# Substitutions in a minibinder against a fish SH2 domain protein

The target was an SH2 domain-containing protein from the fish Paramormyrops kingsleyae.

Target sequence: MEALSFYHGTINKEMGEKILCATKEDGSYLIRKSESMSGAYCLCILFKGLVYTYRVYQTNDRLWVAETAPGVQERVFRNVKNLIAHFREPDKGIIIPLLYPVPAK

The starting design was a 73-residue minibinder, with an N-terminal loop followed by two helices.

Starting sequence: QNQNQDDDDTQSALQLAVAYFLMLLMRLQSLRGELRRSSSRSERRRIRRQMRRIIRIMRRVLRAYLRLVRAMQ

Co-folded model of the target and the binder:
């Protein structure tokens, strides 16, 4: 997680939304730490002026999961890079594919 | 405003289902346009396969949405 350029650490929801909305580019995304769920992360994506946020966490078996739209089968991944690569493809249960990573600086 | 009561930052499952369903509908309409403009047999076959996949996903999302609505009653 820490090695990812688009991981913003402990920024809060408001800051994450501000950063994404400032891009004005649908498919812009970042990851931040979850404020309410210890050990979890939030994958945040801009689409049509709104930020869609998906919880990402690691299971007891050290597999990564993203909670996506209901009715779409949850997938597990060995690492975050594979999770990100999966969601670069369309129709995987997030509102828009991960197109433009927003670096943390 | 307190729209995400069960999680610190995420949309509700109902909101995600509706938004995702509408996005899939837009994708389907776009693919229908591509299909009309395609002259390649292999490209048309690819497009039709993708359209069927999207319809299958839309049906599953709709069923999940309806289950969530019933659970709120």
């Amino acid at each position: 997680m820490e090695a990812l350029s688009f991981y913003h650490g402990t920024i809060n929801k408001e800051m994450g939304e501000k950063i994404l909305c400032a891009t004005k580019e649908d498919g812009s995304y970042l990851i931040r730490k979850s404020e309410s769920m210890s050990g979890a992360y939030c994958l945040c994506i801009l689409f049509k002026g709104l930020v869609y946020t998906y919880r990402v966490y690691q299971t007891n078996d050290r597999l990564w999961v993203a909670e996506t739209a209901p009715g779409v089968q949850e997938r597990v991944f060995r690492n975050v890079k594979n999770l990100i690569a999966h969601f670069r493809e369309p129709d995987k249960g997030i509102i828009i594919p991960l197109l433009y990573p927003v670096p943390a600086k | 405003q307190n729209q995400n009561q069960d999680d610190d930052d995420t949309q509700s499952a109902l909101q995600l289902a509706v938004a995702y369903f509408l996005m899939l509908l837009m994708r389907l309409q776009s693919l229908r346009g591509e299909l009309r403009r395609s002259s390649s047999r292999s490209e048309r076959r690819r497009i039709r396969r993708q359209m069927r996949r999207i319809i299958r996903i839309m049906r599953r999302v709709l069923r999940a949405y309806l289950r969530l609505v019933r659970a709120m009653q």

The site included a polar region around the target's Arg32, Glu35 and Ser36, which faced the binder's loop. The helices lay against the target's Phe47, Tyr52, Tyr54 and the loops bearing Pro70 and Asp91 to Ile95.

All structures and binding outcomes here are computer predictions, not measurements. Each variant was compared with its parent, the best design up to that point, and substituted residues always belong to the binder.

## Glycine in place of Met23

Met23, in the first helix, packed against the target's Phe47 and Ile95. The variant ranked lower. Glycine only grazed Ile95, and although the binder's Ala19 and Tyr20 picked up contacts, these apparently could not make up for uncovering a hydrophobic patch. Glycine may also have destabilized the helix.

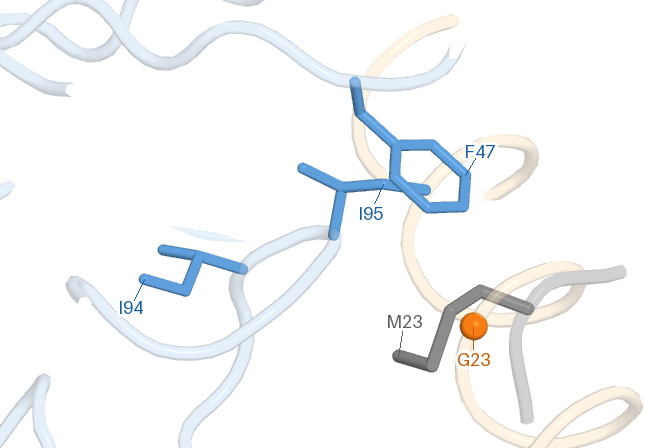
Glycine in place of Met23, with the old side chain in gray, the new residue in orange and the target's Phe47, Ile94 and Ile95 in blue. Dashes in these pictures mark polar contacts in a single prediction; the description keeps to bonds found in a majority of the models.

## Isoleucine in place of Arg59

Arg59, in the second helix, had no lasting contact with the target. The ranking hardly moved. Isoleucine made none either, which probably explains why losing the charge mattered so little.

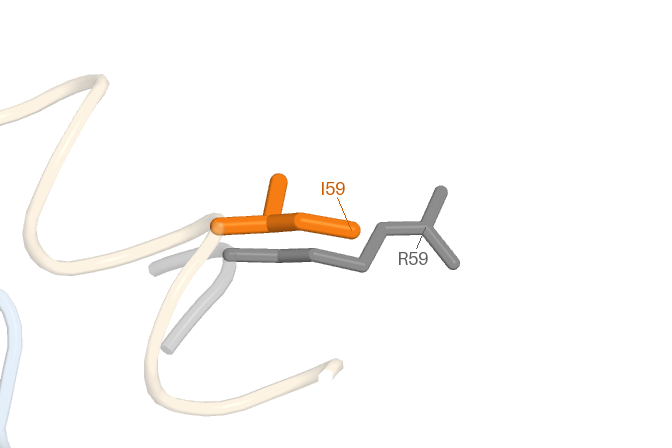
Isoleucine in place of Arg59, with no target residue near enough to show.

## Methionine in place of Leu24 and lysine in place of Leu68

Leu24, in the first helix, brushed the target's Asp91, while Leu68, in the second, rested on its Pro70. This variant ranked level with the parent. Methionine packed more fully on Asp91, and lysine kept the Pro70 contact, plausibly through the hydrocarbon part of its side chain.

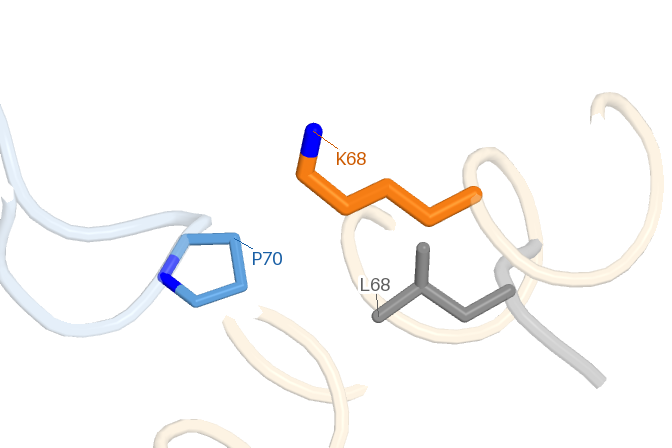
Lysine in place of Leu68, beside the target's Pro70.

## Leucine in place of Gln11

From the loop, Gln11 hydrogen-bonded to the backbone of the target's Val51 and Thr53 and packed on Tyr52. The substitution left the ranking about where it was. Leucine lost the hydrogen bonds but kept the packing, and the binder's Leu16 gained a contact with the target's Thr68. Nonpolar contact may have offset the lost bonds.

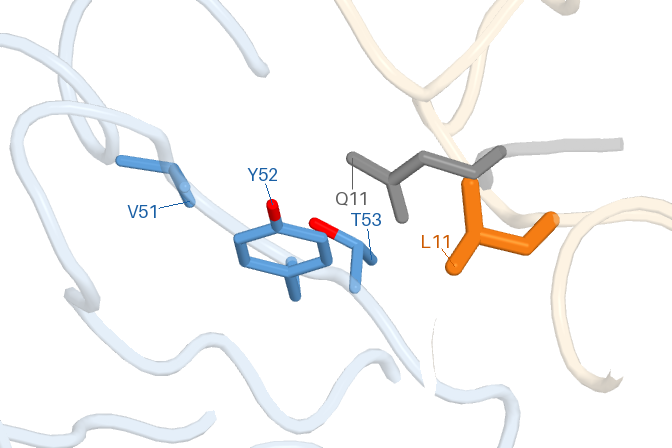
Leucine in place of Gln11, with the target's Val51, Tyr52 and Thr53.

## Leucine in place of Arg27 and aspartate in place of Gln50

Arg27, in the first helix, formed a salt bridge with the target's Asp91; Gln50, in the second, had no steady partner. The pair ranked much like the parent. The binder adopted a different pose, however, with leucine against the target's Phe47, Lys48 and Ile95 and aspartate just reaching Phe47. The result therefore said little about the salt bridge's value in the original pose.

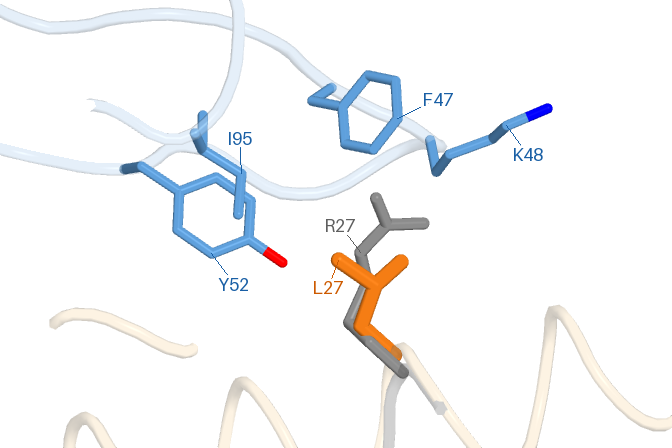
Leucine in place of Arg27, with the old binder overlaid on the new pose near the target's Phe47, Lys48, Tyr52 and Ile95.

## Histidine in place of Tyr20

Tyr20, in the first helix, packed on the target's Ala69, Val72, Gly93 and Ile94 and hydrogen-bonded to the Gly93 backbone. Histidine ranked lower. It lost the hydrogen bond and the Ile94 contact, and the pose shifted, breaking the salt bridge from the binder's Asp9 to the target's Arg32. The smaller ring probably could not span the same surface.

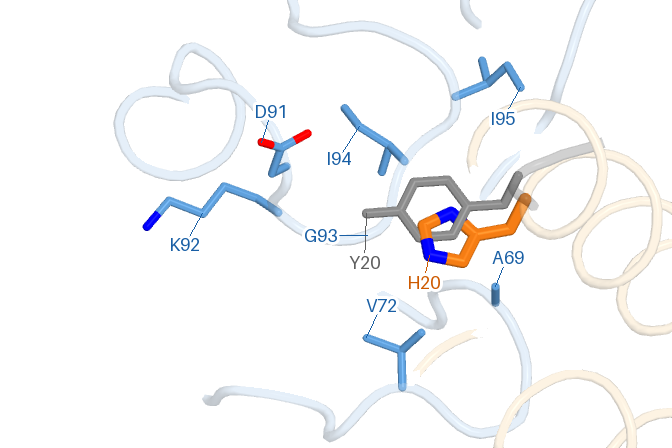
Histidine in place of Tyr20, among target residues including Ala69, Val72, Gly93 and Ile94.

## Histidine in place of Asp9

Asp9, in the loop, packed on the target's Arg32 and Cys42 and formed a salt bridge with Arg32, but also lay near the negatively charged Glu35. The variant ranked far higher and became the parent.

Histidine hydrogen-bonded to the target's Glu67 and, through its backbone, to Lys13. The binder's Asp6 gained a backbone hydrogen bond to Lys13, and Asp8 gained one to Arg32 along with packing on Ser34, while Thr10 and Gln11 lost contacts with the target's Thr53. Relief of charge repulsion and a better-seated loop probably outweighed the lost salt bridge.

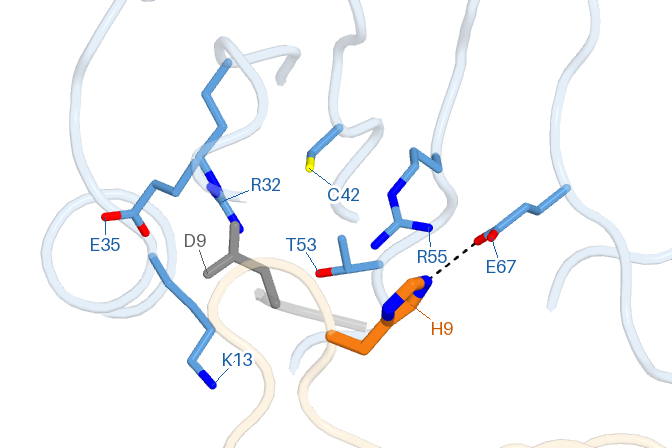
Histidine in place of Asp9, with target residues including Lys13, Arg32, Glu35 and Glu67.

## Phenylalanine in place of Asp6 and serine in place of Val61

The backbone of Asp6 bonded to the target's Lys13, and Val61, in the second helix, lightly touched its Pro70, Gly71 and Val72. Together the substitutions ranked far lower. Phenylalanine found no stable contact, and serine only skimmed Pro70. A disturbed loop or poorer helix packing could have been responsible, but the two effects could not be separated.

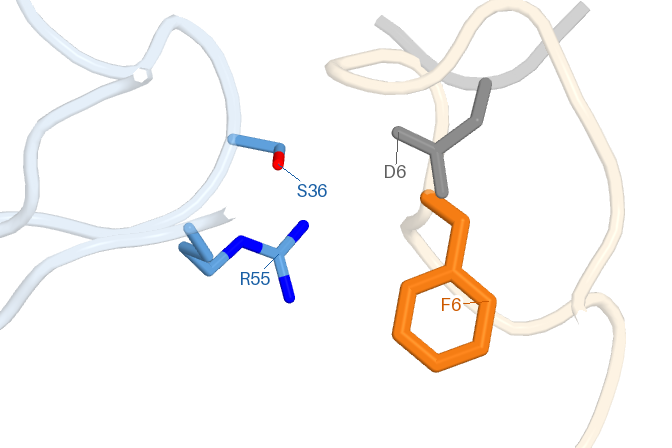
Phenylalanine in place of Asp6, near the target's Ser36 and Arg55.

## Glutamine in place of Asp6

Here Asp6, with its backbone bond to the target's Lys13, was changed alone. The variant ranked about the same. Glutamine kept only a faint contact with Lys13, suggesting that neither the bond nor the negative charge was essential, and that their loss alone did not explain the preceding variant.

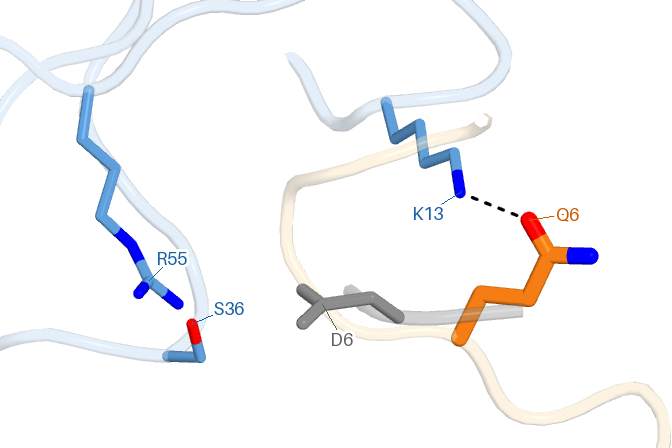
Glutamine in place of Asp6, with the target's Lys13, Ser36 and Arg55.

## Leucine in place of Ala17

Ala17, in the first helix, sat against the target's Pro70. With leucine, the design ranked far below the parent. The larger side chain reached the target's Ala69 as well, but the binder's Tyr20 lost Ala69, His9 lost its bond to Glu67, and Met26 lost Lys48. Extra bulk in a close-fitting spot probably pushed the other contacts apart.

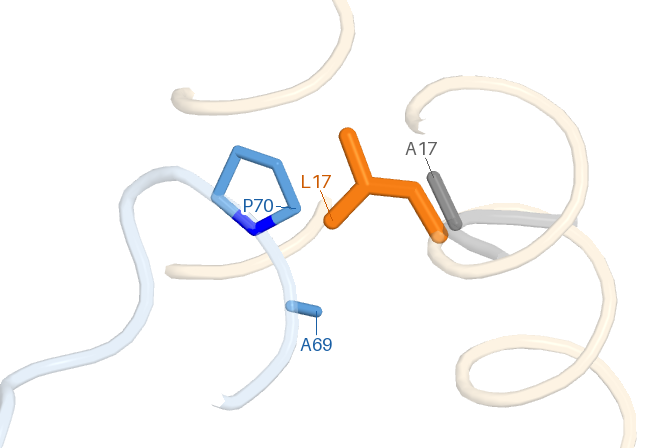
Leucine in place of Ala17, against the target's Ala69 and Pro70.

## Arginine in place of His9 and isoleucine in place of Gln50

His9 bonded to the target's Lys13 and Glu67, while Gln50 grazed its Asp91. No clear change in rank followed. Arginine kept the backbone bond, packed on the target's Thr53 and formed a salt bridge with Glu67, but came near the positively charged Arg55. Attraction and repulsion may have canceled. Isoleucine remained at the margin of Asp91.

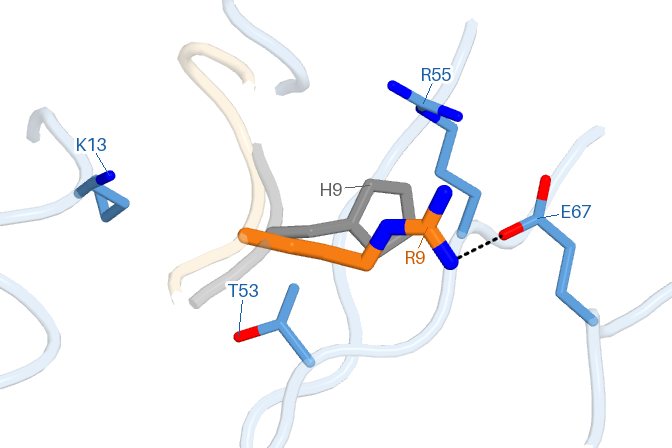
Arginine in place of His9, with the target's Lys13, Thr53, Arg55 and Glu67.

## Tryptophan in place of Arg27

Arg27 still formed its salt bridge with the target's Asp91. This variant ranked below the parent. Tryptophan packed on the target's Pro90 instead, the binder's Ile57 replaced Ile54 against Asp91, and Thr10 lost a hydrogen bond to the target's Glu17. In this pose, a bulky neutral ring seemed a poor exchange for a complementary charge.

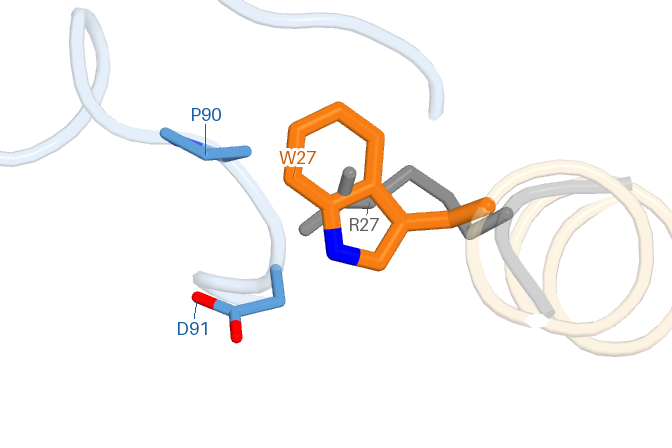
Tryptophan in place of Arg27, beside the target's Pro90 and Asp91.

## Tyrosine in place of Arg60

Arg60, in the second helix, made slight contact with the target's Gly71. Tyrosine ranked neither clearly higher nor lower. It packed on Gly71, and the binder's Gln50 gained a hydrogen bond to the target's Asp91, but these additions were perhaps too peripheral to matter.

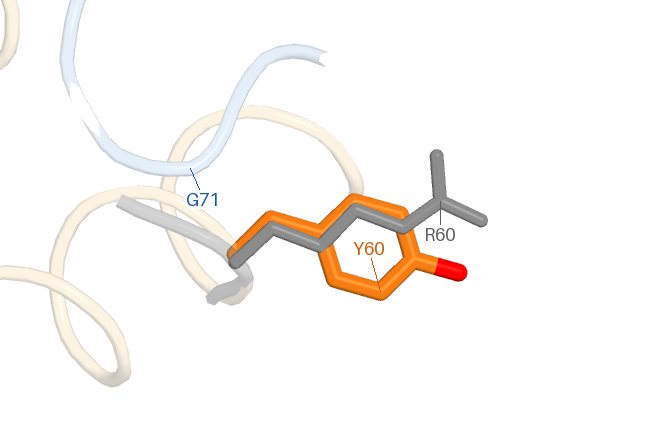
Tyrosine in place of Arg60, next to the target's Gly71.

## Methionine in place of Leu16 and valine in place of Met23

In the parent's first helix, Leu16 packed on the target's Tyr52, and Met23 on its Phe47 and Ile95. The combination ranked higher and was carried forward. Methionine at 16 lay against the target's Tyr54, and valine kept both partners of Met23, although the binder's Met26 lost the target's Lys48. Unlike glycine, valine apparently had enough bulk to cover the patch. The hydrophobic fit may have improved, but neither substitution could be credited alone.

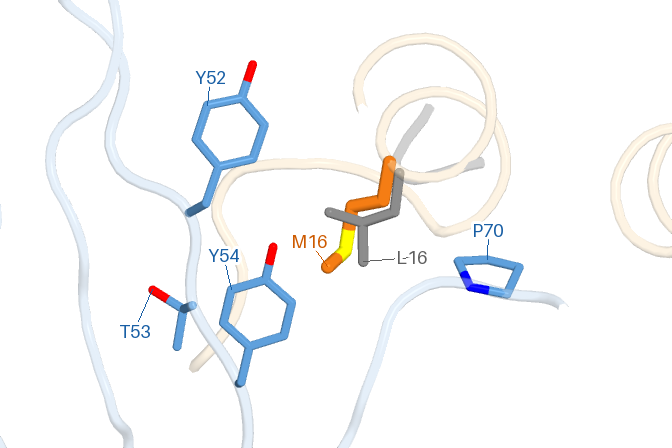
Methionine in place of Leu16, with the target's Tyr52, Thr53, Tyr54 and Pro70.

## Arginine in place of both His9 and Ala19

His9 now packed on the target's Thr53 and Arg55 besides bonding to Lys13 and Glu67. Ala19, in the first helix, touched the target's Tyr52. The variant ranked far lower. Arg19 stayed on Tyr52, but Arg9 traded the histidine's contacts for a salt bridge with the target's Glu17, and the binder's Asp8 approached the like-charged Glu35. Since arginine at 9 had been tolerated earlier, Arg19 or the new combination was the likelier cause.

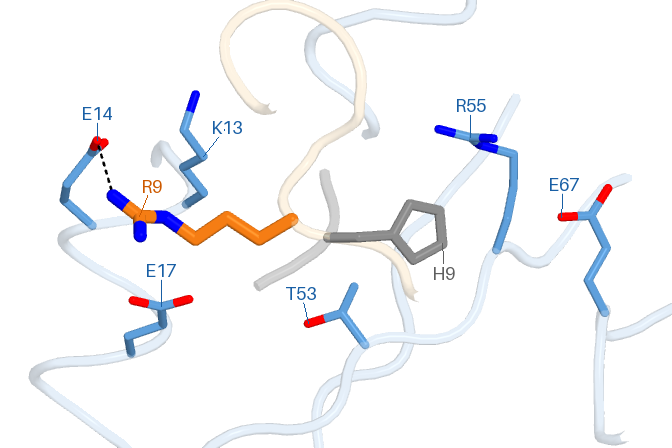
Arginine in place of His9, with target residues including Lys13, Glu17, Arg55 and Glu67.

## Arginine in place of both Ala19 and Gly33

Ala19 rested on the target's Tyr52, whereas Gly33, farther along the helix, made no steady contact. This pair ranked lower. Arg19 again packed on Tyr52, and Arg33 stayed clear of the target. The binder's His9 lost its hydrogen bonds to the target's Lys13 and Glu67 and bonded to Glu17, while Asp8 again neared Glu35. The recurrence suggested that arginine at 19 displaced the loop, though it was never tested alone.

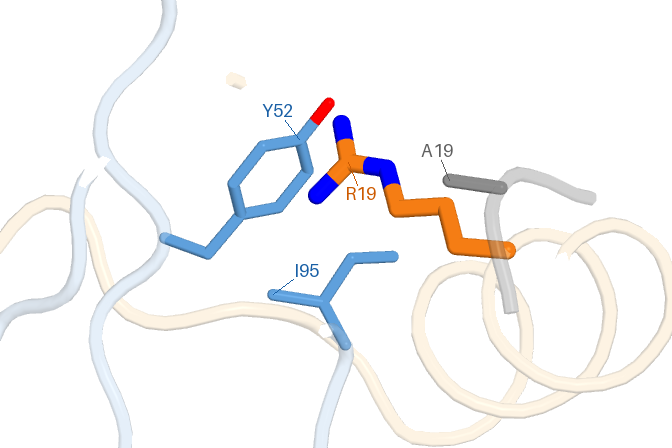
Arginine in place of Ala19, near the target's Tyr52 and Ile95.

## The final design

The best design carried histidine in place of Asp9, methionine in place of Leu16 and valine in place of Met23. It ranked far higher than the starting design, and its interface was predicted with confidence.

Final sequence: QNQNQDDDHTQSALQMAVAYFLVLLMRLQSLRGELRRSSSRSERRRIRRQMRRIIRIMRRVLRAYLRLVRAMQ

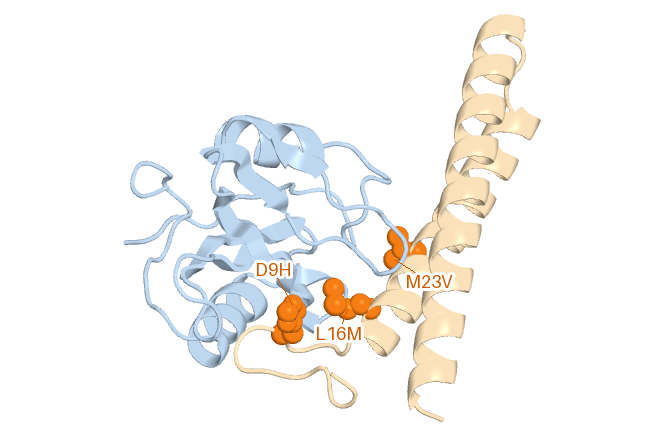
The final complex, with the target in pale blue, the binder in pale orange and the substituted side chains as orange spheres.

## What this target wants from a binder

In the binder's loop, the predictions favored histidine over aspartate at position 9, bonded to the target's Lys13 and Glu67; arginine was comparable in one setting. The neighboring Asp8, never varied, was modeled bonding to the target's Arg32, Ser34, Ser36 and Arg55.

Along the first helix, they favored a small residue at 17 against the target's Pro70, tyrosine at 20 reaching its Gly93 and Ile94, and arginine at 27 opposite its Asp91. Hydrophobic side chains suited 16 and 23, with methionine and valine the best pair tried against the target's Tyr54, Phe47 and Ile95. Binder positions 11, 24, 59, 60 and 68 tolerated the changes tested.

The predictions argued against leucine at 17, histidine at 20, glycine at 23, tryptophan at 27 and phenylalanine at 6 combined with serine at 61. Less certainly, they also favored keeping alanine rather than arginine at 19.